Q: What chemical problem does this site pose for a binder?

A: The target, a DUF2262 domain-containing protein from Nostocales, presents strands and loops where acidic side chains mingle with aromatic and aliphatic ones. A binder has to cover the greasy patches while accommodating the charges beside them. Every structure and binding outcome here is computed, and none is measured.

Q: The target sequence is: MDLPIIKHEILGKLVYNAELDWYESQIVVDETPISLSFSIENNHEVESILARASDVVRYLKHYAKDAEEYAVRKLLELKNETWLDEDETFLTSEEFKNQIILEGLVFSPDGEVEFYYNDGNIFFGHCIILTMDKDNCFIGAMIAG

The starting design, a 65-residue helical minibinder, is: DRSREEFIKFLFELLDFIIEVLEKDPEKGEKFLKLFLRALKKANGSSSSRMNFVKLYRKMQKEAR

Predicted structure:
């Protein structure tokens, strides 16, 4: 519980979250706060996870645009087929993309990155989670919550 | 409303998972239950609070394997 604060040039101030048992920090992109979570299991993983995160954050606008396009490809049909409210009409691709909001990134030791989106109530408050692999390819989409 | 209903369903899914862990590994299950109850105390109905429950559940699933 008395783990040190770590300062990072790109990732900001990393603070240990005892409730989730990992380090967290926050960055701001276009006035929007985005949480960063670092799922570090062993001390020798710290350097590689932070290097991975720095690279992703440096080019985050690019990856976030790719994530939005991926989310449409994987989840728009699900919304329109099974998650419409009683009087709700079909969402277009642009409406879907305009309503989801990137709020968090979780970095794992294996190089995978989870993009956590606020769903804009498209799925009634579930998180949208998009997984990018170590080669920066999106390989999975799910709703949870 | 429906958003609240879906969140309640999720919380029960998370609790069911913790109960399953308690049956298999009581020590780990007790740890998870304490974390869950602490998260409930801090919950405020925000999307941020709900997202933290999702992060917690996914971390518990990894630890239980």
């Amino acid at each position: 519980m008395d783990l040190p604060i770590i300062k990072h040039e790109i990732l900001g101030k990393l603070v240990y979250n005892a409730e989730l048992d990992w380090y967290e920090s926050q960055i701001v992109v276009d006035e929007t706060p985005i949480s960063l979570s670092f799922s570090i299991e062993n001390n020798h993983e710290v350097e590689s996870i932070l290097a991975r995160a720095s690279d992703v954050v440096r080019y985050l606008k690019h990856y976030a645009k790719d994530a939005e396009e991926y989310a449409v490809r994987k989840l728009l049909e699900l919304k329109n087929e099974t998650w419409l409210d009683e009087d709700e009409t079909f969402l277009t691709s642009e409406e879907f993309k305009n309503q989801i909001i990137l709020e968090g990134l979780v970095f794992s030791p294996d190089g995978e990155v989870e993009f956590y989106y606020n769903d804009g109530n498209i799925f009634f408050g579930h998180c949208i989670i998009l997984t990018m692999d170590k080669d920066n390819c999106f390989i999975g989409a799910m709703i949870a919550g | 409303d429906r958003s609240r209903e879906e969140f309640i369903k999720f919380l029960f899914e998370l609790l069911d998972f913790i109960i399953e862990v308690l049956e298999k590994d009581p020590e780990k299950g007790e740890k998870f239950l304490k974390l869950f109850l602490r998260a409930l105390k801090k919950a405020n109905g925000s999307s941020s609070s709900r997202m933290n429950f999702v992060k917690l559940y996914r971390k518990m699933q990894k630890e239980a394997r």

What does S3M+R50T+R58L do?

A: Mutations always name binder residues, and the partners they touch are the target's. S3 in helix 1 hydrogen-bonds to the F124 backbone. In helix 3, R50 bonds to the F124 and G125 backbone, and R58 forms a salt bridge with E114. By the model, this variant is far less likely to bind. All three new residues touch the target, but those polar links vanish, and packing probably cannot replace them.

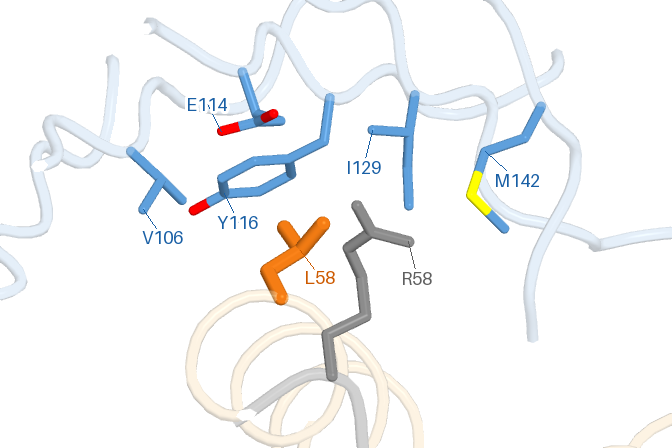
R58L beside target E114, Y116 and I129, with the old side chain gray, the new one orange and target residues blue. These views use one predicted model apiece and draw its polar contacts as dashes; the discussion ignores those that don't recur across predictions.

Q: How about S3A+K42R+R58P?

A: S3 and R58 change again, along with K42 in helix 2, which pairs with E19. Predicted binding becomes much less likely. R42 keeps that salt bridge, but A3 and P58 only graze the target. Proline also lacks a backbone NH and may distort helix 3.

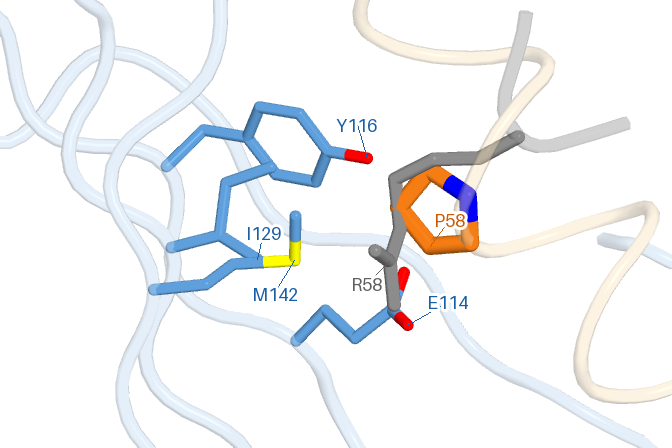
R58P with target E114, Y116, I129 and M142.

Q: And S3F+R50N+R58H?

A: These replace the same two backbone-binding residues and the partner of E114. The model rates binding far less likely. N50 still bonds to G125 and H58 to E114, but F3 only packs. Histidine is shorter than arginine and mostly neutral, so it may be a poor substitute beside an acid.

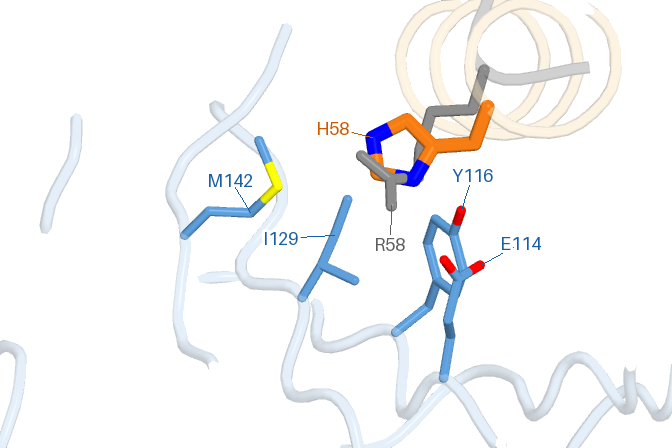
R58H with target E114, I129 and M142.

Q: What happens with R38D+V54I+R58P?

A: R38 in helix 2 brushes E19, V54 in helix 3 rests on C127 and A144, and R58 pairs with E114. This variant is much less likely to bind, by the model. D38 has no lasting contact, I54 additionally reaches G145, and P58 gives up the salt bridge. That loss and a helix-breaking proline are plausible causes.

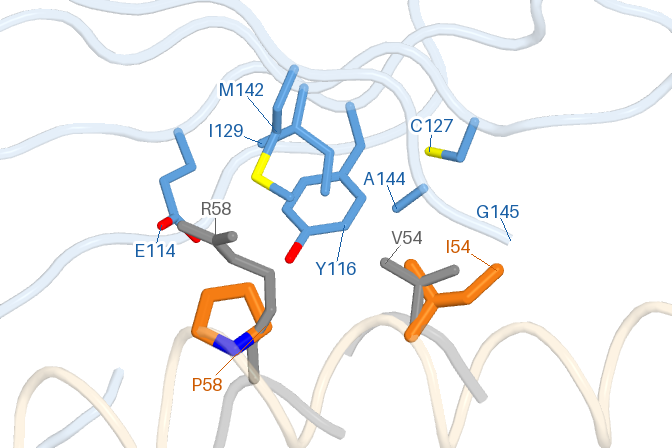
V54I and R58P with target E114, C127, A144 and G145.

Q: What about L35R+V54W+K59Y?

A: L35 in helix 2 grazes E19, V54 covers C127 and A144, and K59 in helix 3 lies against L20, D21 and W22. The modelled chance of binding drops sharply. R35 meets D21, Y59 bonds to E41, and W54 spreads onto I129 and G145. However, binder S3 and R50 lose their bonds to the target backbone, suggesting that the bulky ring displaces the binder.

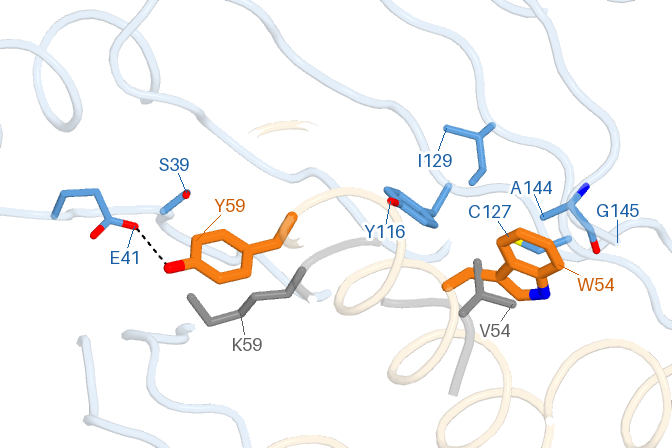
V54W and K59Y with target E41, C127, I129 and A144.

Q: How does R2Y+E6K+R38F fare?

A: In helix 1, R2 lies on W83 and F124, and E6 on W83 and H126; R38 skims E19. The model finds it less likely to bind. F38 settles on A18 and E19, but Y2 makes only glancing contact and K6 nothing steady. Helix 1 seems to lose its footing.

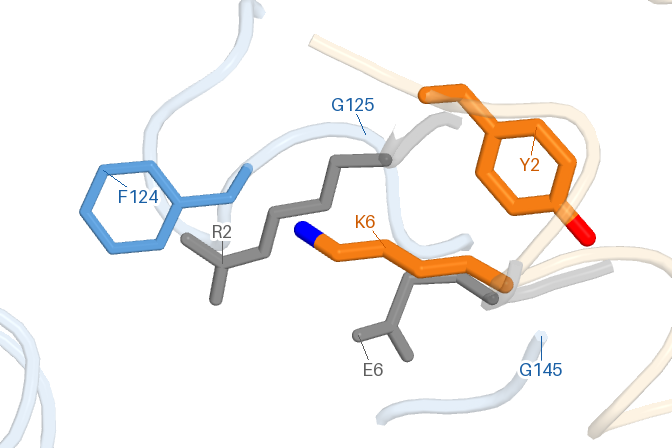
R2Y and E6K near target F124, G125 and G145, with the old binder laid onto the new pose.

Q: What follows from R2Q+V54I+L56K?

A: R2 touches W83 and F124, V54 touches C127 and A144, and L56 in helix 3 touches L20. Binding is far less likely, by the model. The variant cannot be placed with confidence, so no contacts explain the result, though lysine may suit the greasy L20 poorly.

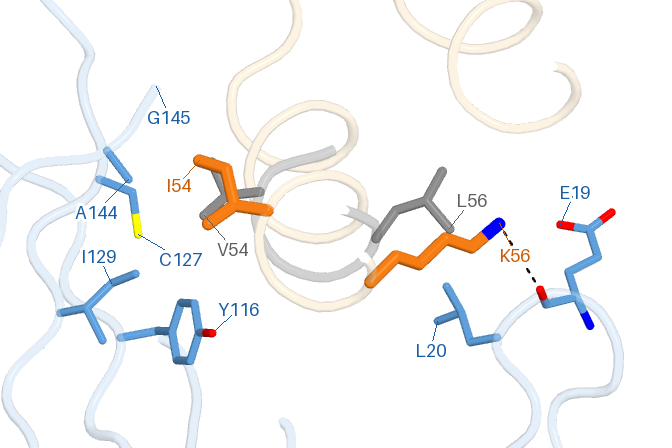
V54I and L56K with target L20, C127 and A144.

Q: And E6D+K42I+S47R?

A: E6 lies on W83 and H126, K42 pairs with E19, and S47 in helix 3 hydrogen-bonds to N118. By the model, this variant is more likely to bind, and it becomes the running best. D6 keeps H126, and I42 touches E19 without a salt bridge. R47 pairs with D119 and bonds to the G125 and H126 backbone. Its reach and charge may explain the gain, although the three mutations are not separated.

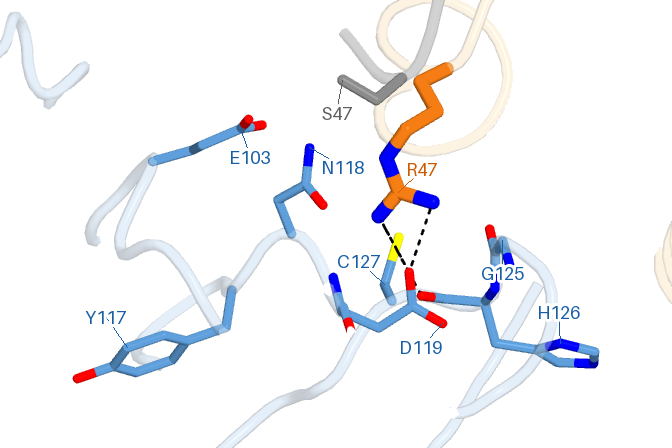
S47R with target N118, D119, G125 and H126.

Q: On that background, what does F7L+R38I+E63D do?

A: F7 in helix 1 brushes G145, R38 now bonds to the A18 backbone, and E63 in helix 3 sits near the like-charged D21 and E41. Predicted binding is much less likely. L7 still brushes G145 and D63 still faces E41. I38 cannot make the hydrogen bond, and binder K62 loses a salt bridge to E114. These changes may contribute, but hardly explain so large a drop.

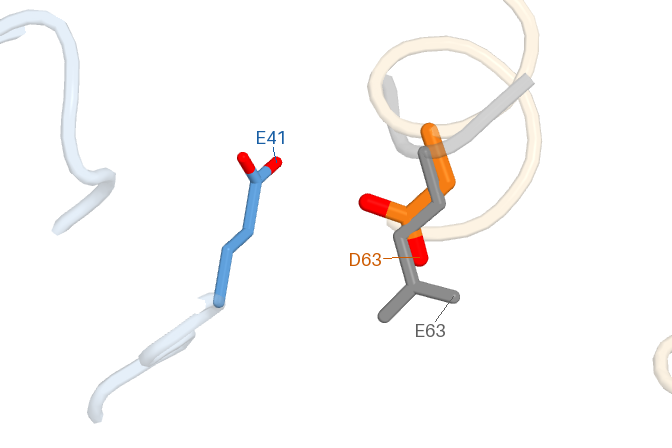
E63D beside target E41.

Q: What about R2L+D6N+K55W?

A: R2 rests on W83 and F124, D6 on H126, and K55 in helix 3 on W22 and Y116. The model judges it far less likely to bind than the running best. W55 adds L20, but neither L2 nor N6 holds a contact, and binder R47 swaps D119 for E103. Extra aromatic packing apparently cannot offset a loosened helix 1.

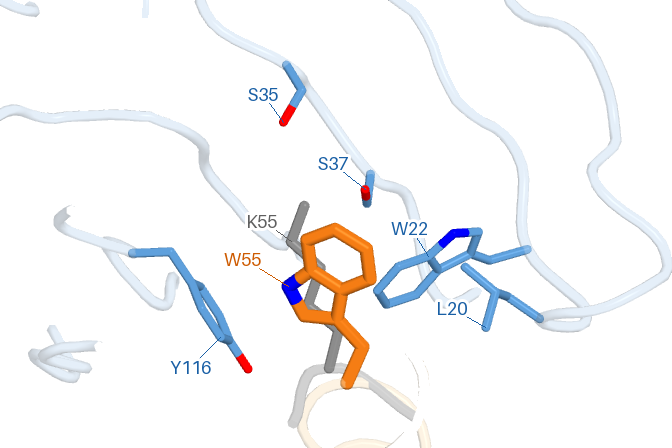
K55W with target L20, W22 and Y116.

Q: How does V54I+L56E+E63S compare?

A: V54 sits on Y116, C127 and A144, L56 on L20, and E63 near D21 and E41. It is much less likely to bind, by the model. S63 trades repulsion for a hydrogen bond to E41, but E56 puts a charge against L20, and I54 slips off Y116 and C127. Even one extra carbon may crowd position 54.

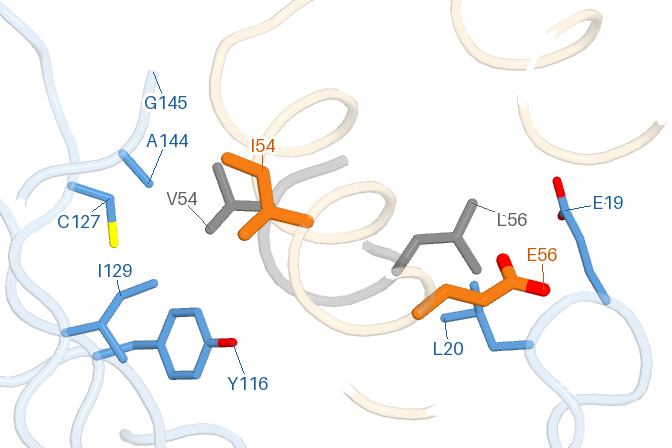
V54I and L56E with target L20, Y116, C127 and A144.

Q: And D1S+F10Y+M51R?

A: D1, at the binder's tip, has no stable partner. F10 in helix 1 touches G145, and M51 in helix 3 lies across E103, Y116 and C127. The model makes binding more likely, and this is the new running best. S1 stays free, Y10 adds A144, and R51 keeps methionine's contacts while forming a salt bridge with E103. Arginine's long stem and charged tip plausibly suit this mixed patch, though the credit may be shared.

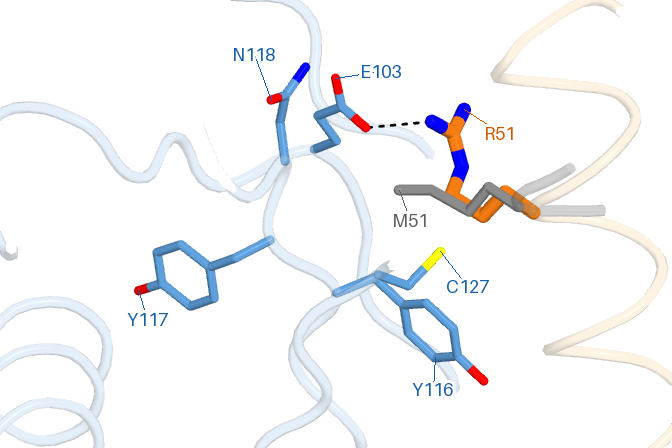
M51R with target E103, Y116 and C127.

Q: From there, what does R51V+V54T+L56D do?

A: R51 pairs with E103, V54 nestles among Y116, C127, I129 and A144, and L56 now touches W22. The predicted likelihood of binding falls steeply. No reliable arrangement emerges, so the reason is a guess: the mutations remove a salt bridge and put polar groups on greasy surfaces.

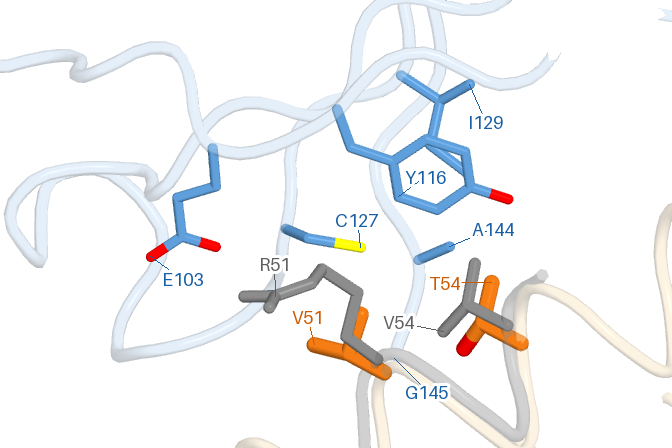
V54T and R51V with target E103, Y116, C127 and I129.

Q: What about F7V+A39Y+R47I?

A: F7 lies on G145, A39 in helix 2 grazes L20, and R47 touches N118 and pairs with D119. By the model, binding is far less likely. Y39 reaches E19, but V7 and I47 keep no steady contact. Both are probably too short, and isoleucine offers D119 no countercharge.

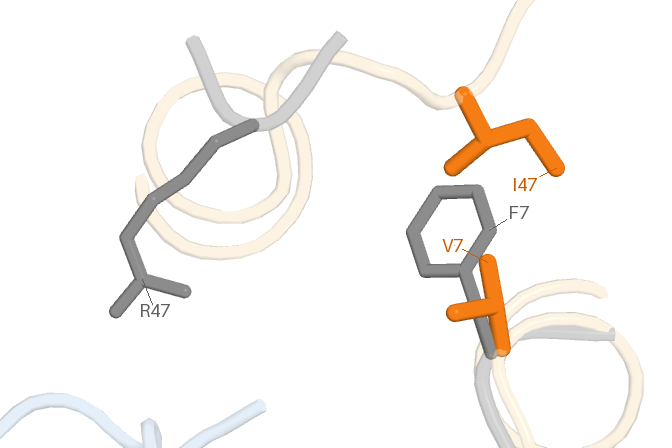
R47I and F7V with the old binder laid onto the new pose, where no target residue is close enough to be drawn.

Q: How does D6N+A39L+K59F turn out?

A: D6 hydrogen-bonds to H126, A39 skims L20, and K59 now engages both the backbone and the charge of D21. The model puts it well behind the running best, much less likely to bind. L39 packs against L20, but N6 and F59 only brush the target. Losing the polar links to H126 and D21 probably outweighs the added packing.

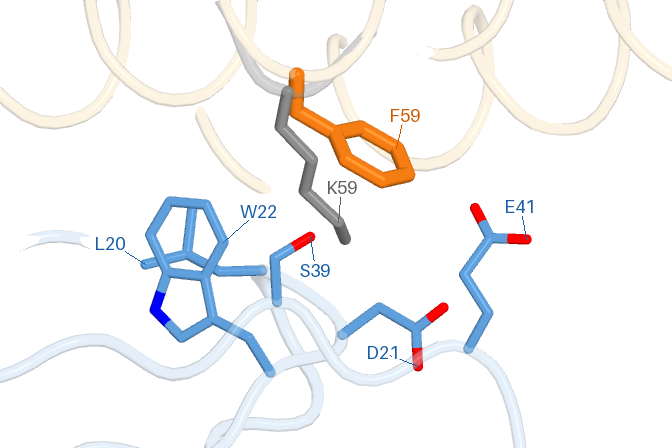
K59F with target D21, S39 and E41.

Q: And Y10M+K55M+E63L?

A: Y10 covers A144 and G145. K55 lies on W22, V106 and Y116 and bonds to S37, while E63 faces D21 and E41. This variant is about as likely to bind, by the model, so the running best stands. M10 loses contact, M55 keeps the packing without the hydrogen bond, and L63 touches E41 without repulsion. Lysine's carbon stem may be what matters at 55, or gains and losses may cancel.

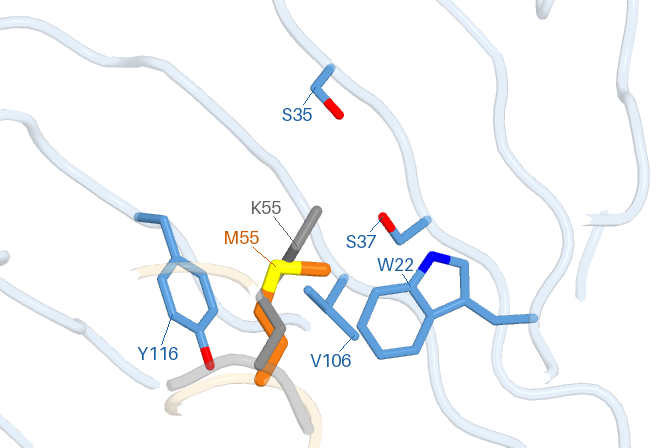
K55M with target W22, S37, V106 and Y116.

Q: Which design is best overall?

A: The one carrying D1S+E6D+F10Y+K42I+S47R+M51R. Its predicted interface is confident, and by the model it is far more likely to bind than the start.

Its sequence is: SRSREDFIKYLFELLDFIIEVLEKDPEKGEKFLKLFLRALKIANGSRSSRRNFVKLYRKMQKEAR

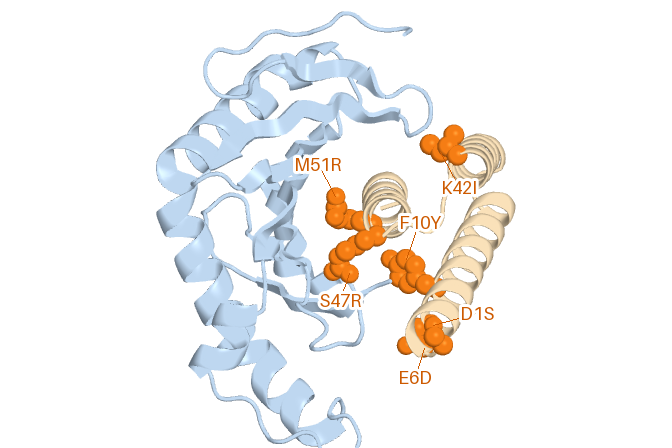
The whole final complex, with the target pale blue, the binder pale orange and side chains that differ from the start as orange spheres.

Q: What does this target want from a binder?

A: The predictions favor a helix 3 with long, positive side chains facing the target's acids: R47 to D119, R51 to E103, R58 to E114, K59 to D21, and K62 to D110 and E112. Between them, they favor a compact valine at 54 over C127 and A144, a long carbon stem at 55 on W22 and Y116, and leucine at 56. Helix 1 contributes R2 against W83 and F124 and an acid at 6 beside H126, while helix 2 holds the E19 loop through R38 and I42.

The predictions disfavor stripping charge from 47, 51, 58 or 59, enlarging 54, charging 56, and putting proline in helix 3. Positions 10 and 63 appear more tolerant. Because the mutations always come in groups, each preference is an inference.